Editing an antibody Fv against an archaeal deaminase domain

The target is a CMP/dCMP-type deaminase domain-containing protein from Archaea: MKLLKLTEEDKKLIDAARNIITQNKIQNNKISCTVGAALISGNKTYKGINLQIETSAPTSICAEMAAIAQMVSSGAKMIRIIVAVRANSKTRWDVFQPCGACRHIISQFGNPWVIISRTGKARLSELYPMPVK

The starting Fv, with VH and VL each numbered sequentially: VH: DVQLQESGPSLVKPSQTLSLTCSVTGDSITSNFWSWIRKFPGNRLEYMGYVSPDGGAEYNPSLKSRISITRDTSKNQYYLDLNSVTTEDTATYYCANDELEYWGQGTLVTVSA VL: DIVLTQSPATLSVTPGNSVSLSCRASQSVYDYLHWYQQKSHESPRLLIKYANILESGIPSRFSGSGSGTDFTLSINSVETEDFGMYFCQQDYSDPYTFGGGTKLEIK

Modelled complex:
């Protein structure tokens, strides 16, 4: 796998994803929002938080989809870098790799860098090498 | 558990190449980034550079003209070559993983005539 | 290069007392600041990562605080095993850099 070290830009994007979790104001035990995502398109940053719907899992929205929806709503078309982070009680946060559905959705907006750990990033094509077209 | 062990000569003459080996057990060197760090007399630590999972390397700009970090995946080892050494390169050399969580024991290399 | 300035250079303490060690960065490193302990003839040991996350296996008497440019390592009720050198390290900007260290010694 082609893996690169994170740059300053990548580390700032992680910080943006972490901050959206800490700014969460949902106080409802039926909705859980513990994953934050951030992406860069051009020079603009877009953010999203997950909506885990406890009474109906199929209606839940991943953080990456939320961030992408905001990007598209603003008229932007291409992801350059994307990251998701999850709250963790022991480490306070971890980088959260995209699930298969999120890899497919991300692939519709280019072949971006995906931050996959605290230290490394890979192209989406390394994570999703044979996409359904 | 990840373990790292440095090996190589303890004495190198000026103008020669300092060559060290790091042997890694408990993890594959193709799964992560792997670093070299040195500690000078007087407690100054310097990050030297790393090798990537695909075999590429990045170096501290202060060393870029003299340093090479390479690997042998069949032996699960990675290497430091520092060319044209001077007495100022006398230091304890450490290998470490990418988050600098696991370190080797260190090996003192003295550069002297 | 980002310069990390540690103070004091030496800190003398009686076991059982609490201490704080300072690390100041020449520009913001956000929370990309890590703390290491190094005892004589040993390799560095990671204590605190990302300013305030305690590494697994490190006693809870160690804690970290700060962000941006000013960081503190705190040791509650210093034990005899805690004496040695302490270094801060940043990995926000290339090249990664270390502070000059603080020696913690018995009073």
């Amino acid at each position: 796998m082609k893996l690169l070290k994170l740059t300053e830009e990548d580390k700032k994007l992680i910080d943006a994803a972490r901050n959206i979790i800490t700014q969460n104001k949902i106080q409802n035990n039926k909705i859980s929002c513990t994953v934050g995502a951030a992406l860069i398109s051009g020079n603009k940053t877009y953010k999203g938080i997950n909506l885990q719907i406890e009474t109906s899992a199929p209606t839940s929205i991943c953080a990456e989809m939320a961030a992408i929806a905001q990007m598209v709503s603003s008229g932007a078309k291409m992801i350059r870098i994307i990251v998701a982070v999850r709250a963790n009680s022991k480490t306070r946060w971890d980088v959260f790799q995209p699930c298969g559905a999120c890899r497919h959705i991300i692939s519709q907006f280019g072949n971006p860098w995906v931050i996959i750990s605290r230290t490394g990033k890979a192209r989406l094509s390394e994570l999703y090498p044979m996409p359904v077209k | 558990d990840v373990q790292l062990q440095e090996s190589g000569p303890s004495l190198v003459k000026p103008s020669q190449t300092l060559s060290l080996t790091c042997s890694v057990t408990g993890d594959s060197i193709t799964s992560n980034f792997w670093s070299w760090i040195r500690k000078f007399p007087g407690n100054r630590l310097e990050y030297m550079g790393y090798v990537s999972p695909d075999g590429g390397a990045e170096y501290n700009p202060s060393l870029k003209s003299r340093i090479s970090i390479t690997r042998d995946t069949s032996k699960n080892q990675y290497y430091l070559d520092l060319n044209s050494v001077t007495t100022e390169d006398t230091a304890t050399y450490y290998c470490a993983n990418d988050e600098l969580e696991y370190w080797g024991q260190g090996t003192l290399v003295t550069v002297s005539a | 290069d980002i310069v990390l300035t540690q103070s004091p250079a030496t800190l003398s303490v009686t076991p059982g007392n609490s201490v704080s060690l300072s690390c100041r960065a020449s520009q913001s490193v956000y929370d990309y600041l890590h703390w290491y302990q190094q005892k004589s003839h040993e390799s560095p040991r990671l204590l605190i990562k990302y300013a305030n996350i305690l590494e697994s296996g490190i006693p809870s008497r160690f804690s970290g605080s700060g962000s941006g440019t000013d960081f503190t390592l705190s040791i509650n009720s210093v034990e005899t095993e805690d004496f040695g050198m302490y270094f801060c390290q940043q990995d926000y900007s290339d090249p990664y850099t270390f502070g000059g260290g603080t020696k913690l010694e018995i009073k």

None of these binders has been made or tested, and all structures and binding effects are predictions.

1. The first variant combines VH F33->L with VL D31->Y, Y50->S and Y92->H. Predicted affinity decreases sharply. In the template, the starting Fv, VH F33 lies against target L3, L4 and K5, VL D31 forms a salt bridge with target R18, VL Y50 rests on target R118, and VL Y92 meets target E8 and K11. The edits remove a charge pair and alter three rings, but the model cannot place the variant reliably, and no single edit can be blamed.

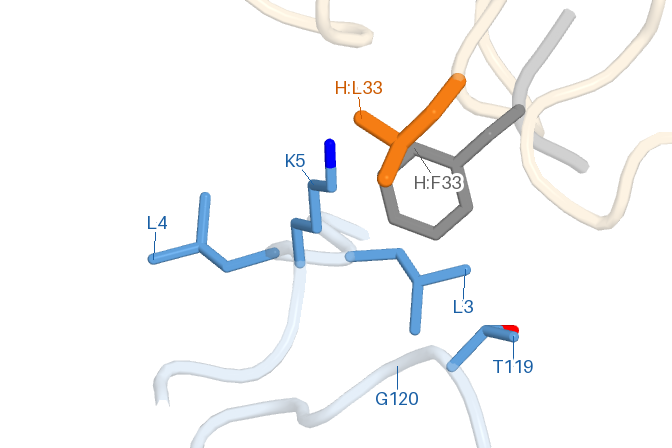
VH F33->L beside target L3, L4 and K5, with the old side chain gray, the new one orange and target residues blue. The close-ups each come from a single predicted structure, whose polar contacts are dashed; the text goes by what most predictions agree on, which may be fewer bonds.

2. With VH F33->Y, Y50->F and D98->F plus VL S93->D, the Fv is far less likely to bind, by the model. No dependable pose emerges. Phenylalanine cannot keep the side-chain hydrogen bonding available to VH D98, which bonds to target T119, and VL D93 would put an acid where serine bonds to target E8. Either could outweigh the hydroxyl changes at VH 33 and at VH 50, which contacts target K5.

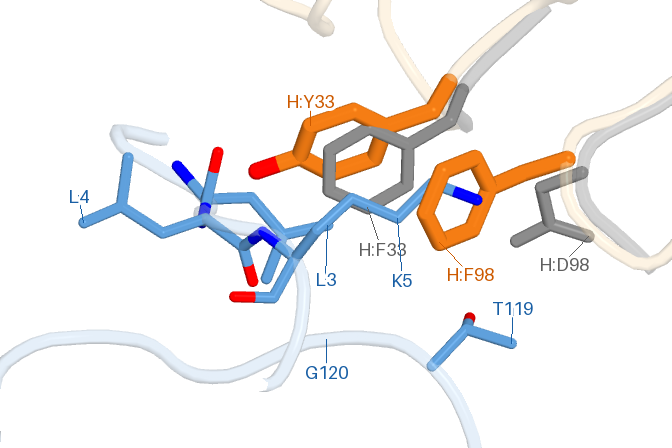
VH F33->Y and D98->F, overlaid on the template's pose, near target L3, L4, K5 and T119.

3. VL Y32->E, made alone, comes out far behind in the prediction. The tyrosine packs against target K11, and the glutamate variant has no trustworthy pose. An acid beside a lysine looks attractive, but lysine also has a long hydrocarbon stem, and covering that with a ring probably matters more here than offering a charge.

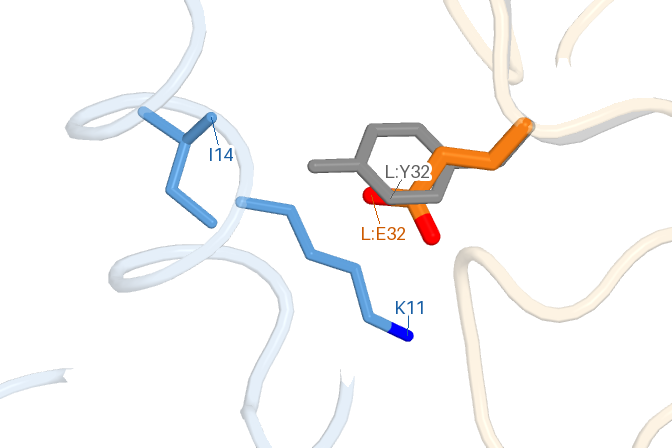
VL Y32->E, superimposed on the template's pose, with target K11 and I14.

4. The next edit is VL Y92->F, and computed binding goes up. The ring keeps its contacts with target E8 and K11, including the backbone hydrogen bond to K11, and now reaches target K12. Elsewhere VL Y50 picks up target W93 and VL I53 leaves target R92, while like charges approach: VL D31 to target D15, and VL K49 to target R118. The hydroxyl seems dispensable, and a less polar ring may sit better among these side-chain stems. This variant becomes the template.

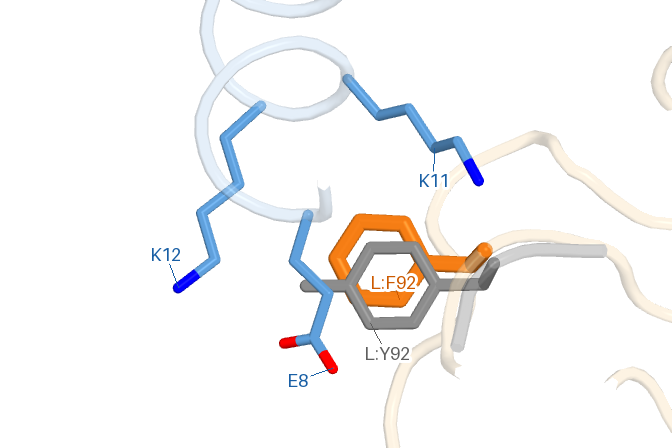
VL Y92->F among target E8, K11 and K12.

5. VH F33->H, VL Y32->W and VL Y50->N go in together, and the modelled interaction gets much weaker. VH H33 keeps the old packing and adds a hydrogen bond to the target's L3 backbone. VL W32 retains target K11, extends to I14 and R118, and bonds to D15. VL N50 still meets target W93 and trades packing on R118 for a hydrogen bond. These richer contacts do not explain the result, though replacing two large rings with more polar groups may carry a desolvation cost.

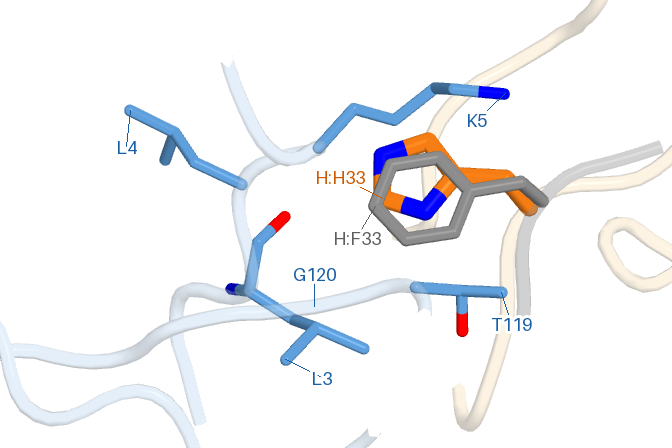
VH F33->H against target L3, L4 and K5.

6. A variant carrying VH S52->D, VH D54->S and VL Y30->L comes out ahead in the prediction. VH D52 grazes target L3, where serine had no steady contact. VH D54 began in a salt bridge with target K2 but only brushes it in the template, so serine probably gives up little. VL L30 keeps the tyrosine's contact with target K12, though not D15 in this pose, and VH E99 gains target R118. The contacts single out no cause, and all three edits pass into the template.

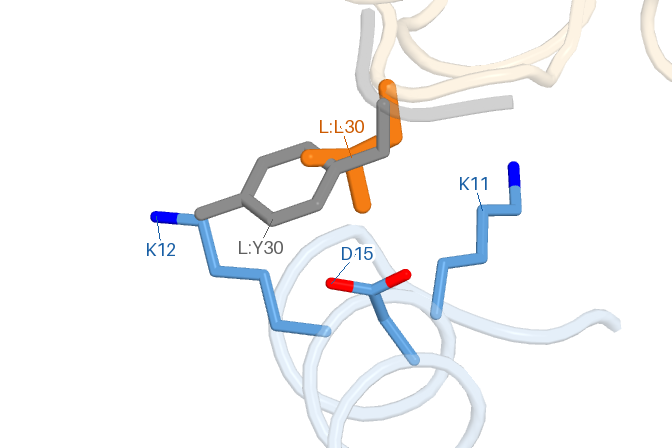
VL Y30->L near target K11, K12 and D15.

7. Predicted affinity decreases with VH E99->R, VL D31->N and VL F92->Y. VH R99 still touches target T119 but brings a positive charge close to target R118. VL N31 gives up the salt bridge to target R18, leaving only glancing contacts with R18 and W93. Both changes look electrostatically unfavorable. VL Y92 reverses an earlier gain yet makes the same contacts as phenylalanine, so reaching target K12 cannot by itself account for that gain.

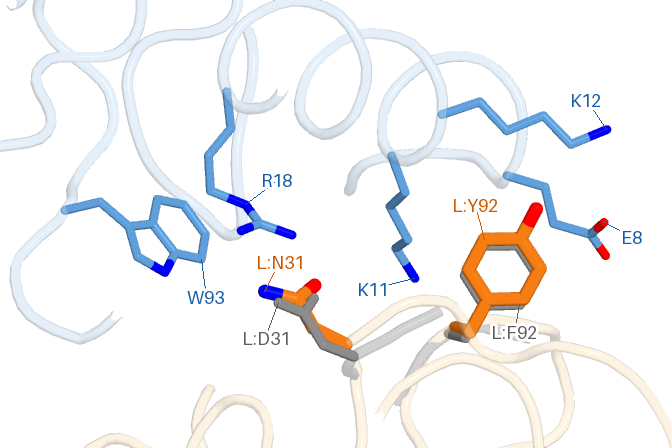
VL F92->Y and D31->N with target E8, K11, K12, R18 and W93.

8. On its own, VL Y50->K sends computed binding steeply down. The tyrosine lies against both target W93 and R118, whereas lysine hardly reaches W93 and loses R118. VH E99 also lets go of target R118, and VL N52 of target T91. A flat ring suits tryptophan and arginine neighbors, while a flexible cation offers less surface and is probably repelled by the arginine.

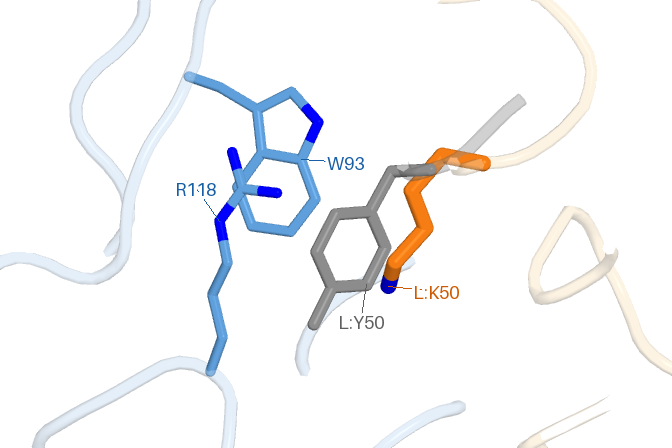
VL Y50->K beside target W93 and R118.

9. Here VH P53->T accompanies VL N52->T, I53->E and D94->E, and the Fv is more likely to bind, by the model. VH T53 keeps proline's packing on target L3 and adds a hydrogen bond to its backbone. VL E53 exchanges contacts with target T91 and W93 for packing on R92 and a salt bridge to R118. VL T52 loosens on target T91, and VL 94 has no steady contact with either acid. VL Y96 also gains target K5, while VH E99 loses target R118. The new polar pairings are plausible causes, though neither is isolated. All four edits join the template.

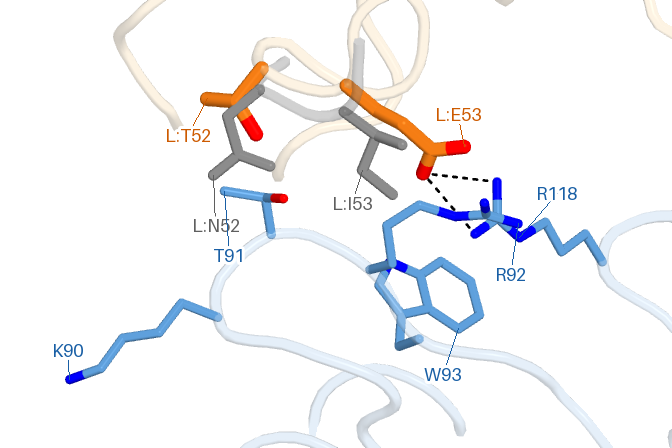
VL I53->E and N52->T near target T91, R92, W93 and R118.

10. The combination of VH F33->Q, VL Y32->F and VL Y50->D falls far behind in the prediction. The model settles on no convincing pose. The edits take rings away from target L3 to K5 and from target W93 and R118, and remove a hydroxyl beside target K11. Losing the rings seems the likelier trouble, but the mild edit at VL 32 cannot be judged in this company.

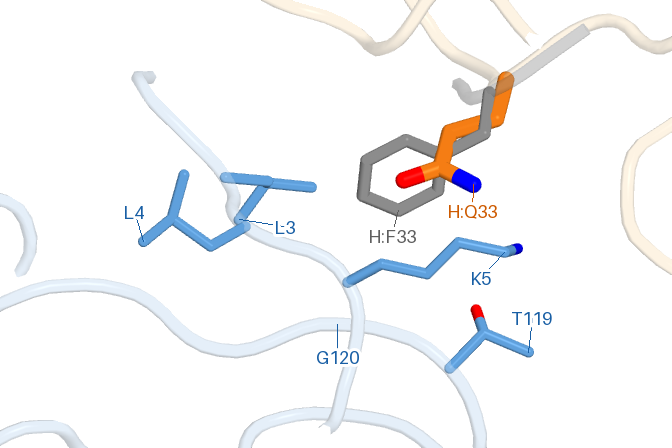
VH F33->Q, placed on the template's pose, with target L3, L4 and K5.

11. With VH Y50->A, VH E99->D and VL Y32->L, the modelled interaction weakens greatly. The template uses these residues to contact target K5, T119 and K11, respectively, and the variant cannot be positioned with confidence. Every replacement is smaller, and two remove a tyrosine from a lysine, so lost packing is a reasonable guess.

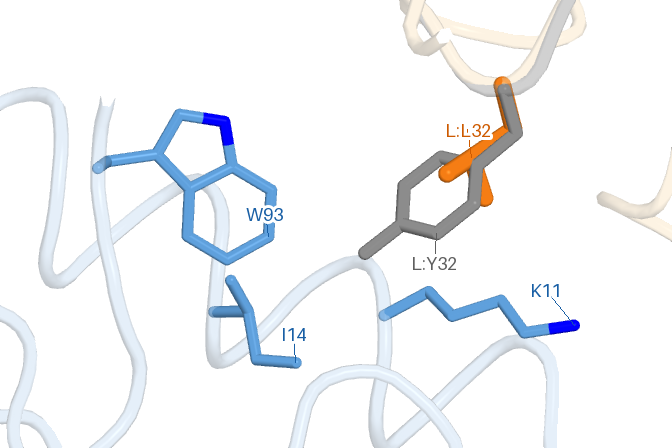
VL Y32->L, overlaid on the template's pose, near target K11, I14 and W93.

12. VL F92->G removes a side chain altogether, and computed binding goes down. Glycine only skims target E8 and K11, and both the K12 contact and the backbone hydrogen bond to K11 disappear. Neighboring VL S93 stops packing on target E8. The ring apparently supplies surface and may also steady the loop, since even a main-chain bond is lost with it.

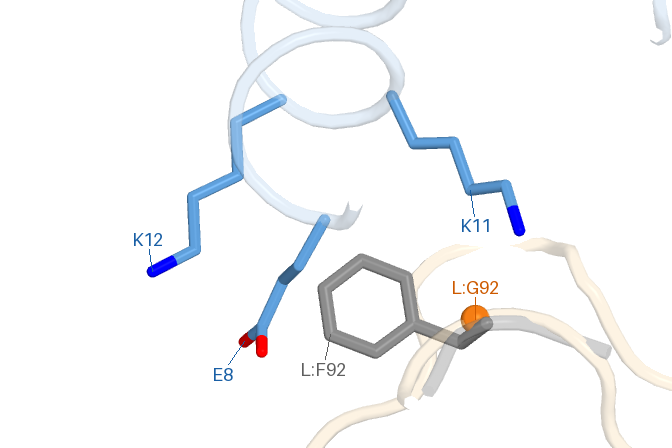
VL F92->G with target E8, K11 and K12.

13. Three VH edits, F33->R, Y50->D and T53->A, make the Fv much less likely to bind, by the model. In the template these positions together hold target L3 to K5, and the variant yields no reliable pose. Two rings become charged groups, and alanine lacks the hydroxyl for bonding to the target's L3 backbone. Any of these could loosen the grip on the N-terminal segment.

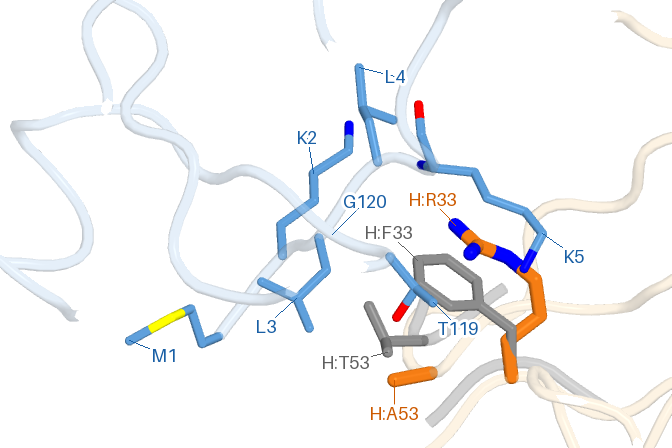
VH F33->R and T53->A, superimposed on the template's pose, along target M1 to K5.

14. When VH S54->H is joined by VL F92->P, S93->T and Y96->F, predicted affinity decreases markedly. The pose is too uncertain to read. VH S54 merely brushes target K2, but the VL residues form the CDR-L3 contacts with target K5, E8, K11 and K12. Proline removes the aromatic ring and constrains the backbone, which makes it a suspect, although it is never tried alone.

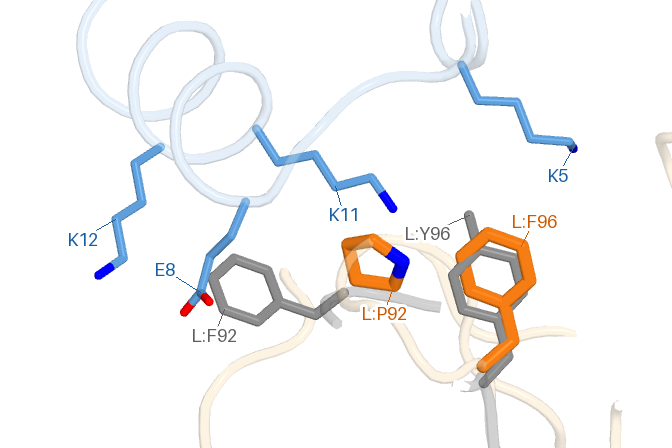
VL F92->P and Y96->F, set on the template's pose, with target K5, E8, K11 and K12.

15. The modelled interaction gets weaker with the single edit VH T53->Y. Threonine packs on target L3 and bonds to its backbone, while tyrosine makes only fleeting contact with target M1 and L3. The position seems to suit a compact residue with its hydroxyl near the main chain, and tyrosine's is probably too far out.

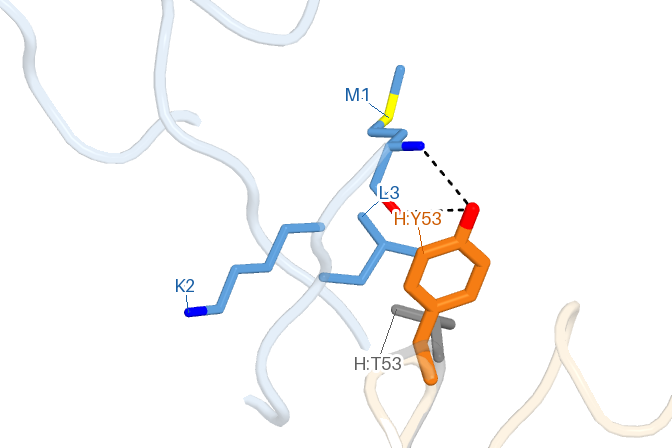
VH T53->Y beside target M1, K2 and L3.

16. VL L30->M leaves computed binding essentially unchanged. Leucine rests against target K12 and D15 in the current template, and methionine does the same. VL E53 slips off target R92 and VL F92 off target K12, at no evident cost. Either medium-sized hydrophobic side chain seems adequate, and the template keeps leucine.

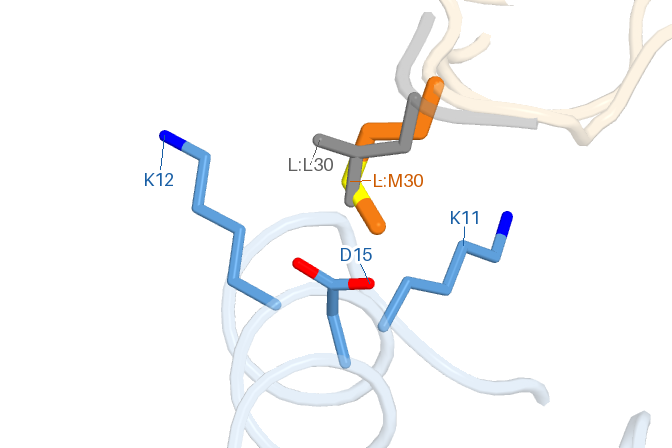
VL L30->M near target K11, K12 and D15.

17. With VH F33->K alone, the variant finishes far behind in the prediction. Phenylalanine spans target L3, L4 and K5, but lysine retains only a slight touch on K5. VH T53 also loses its packing on target L3, and VL E53 on target R92. A cation is probably a poor partner for two leucines and a lysine, and the isolated edit suggests that this ring anchors the segment.

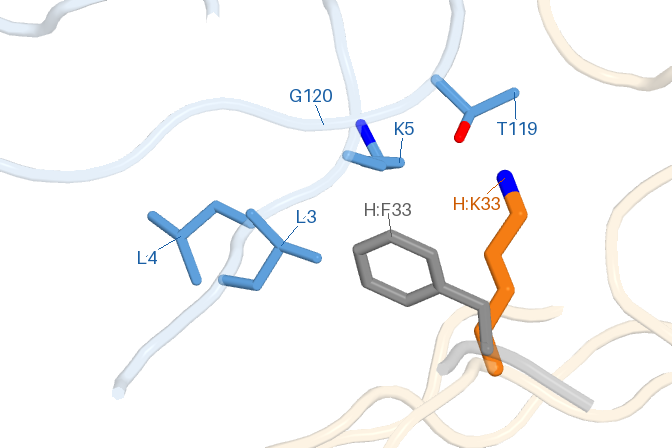
VH F33->K against target L3, L4 and K5.

The best design is variant 9, whose predicted affinity is far higher than the starting Fv's and whose interface is modelled with confidence. It carries VH S52->D, P53->T and D54->S, and VL Y30->L, N52->T, I53->E, Y92->F and D94->E.

Its sequence is: VH: DVQLQESGPSLVKPSQTLSLTCSVTGDSITSNFWSWIRKFPGNRLEYMGYVDTSGGAEYNPSLKSRISITRDTSKNQYYLDLNSVTTEDTATYYCANDELEYWGQGTLVTVSA VL: DIVLTQSPATLSVTPGNSVSLSCRASQSVLDYLHWYQQKSHESPRLLIKYATELESGIPSRFSGSGSGTDFTLSINSVETEDFGMYFCQQDFSEPYTFGGGTKLEIK

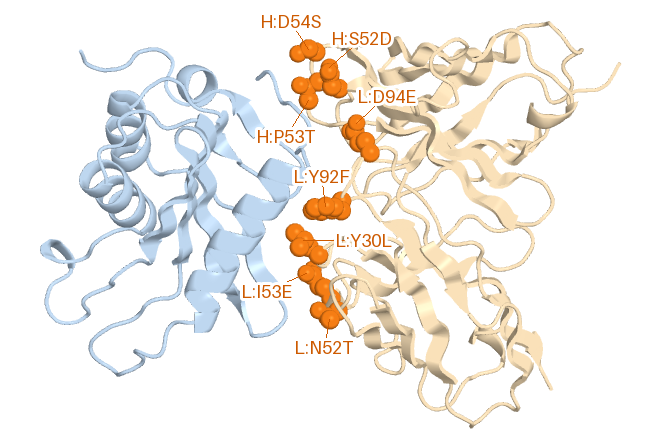
The final complex, with the target pale blue, the binder pale orange and side chains that differ from the start as orange spheres.

The predictions favor aromatic rings against this target's leucines and long charged side chains. Single edits support VH F33 on target L3 to K5, VL Y32 on target K11, VL Y50 against target W93 and R118, and VL F92 on target E8, K11 and K12, where phenylalanine is preferred to tyrosine. VH Y50 and VL Y96 also cover target K5, though neither is varied alone. VH 53 favors a small hydrogen-bonding residue at the target's L3 backbone, and VL 30 accepts leucine or methionine.

Around these rings, the favored design pairs acids with the target's basic residues: VH D98 with K5, VL D31 with R18, and VL E53 with R118. VL S93 adds a hydrogen bond to target E8. The evidence for these pairings is less direct, since they change only alongside other edits. The predictions argue against trading a central ring for a charge, even a complementary one, and against adding positive charge near target K5 or R118, stripping the side chain from VL 92, or putting a bulky ring at VH 53.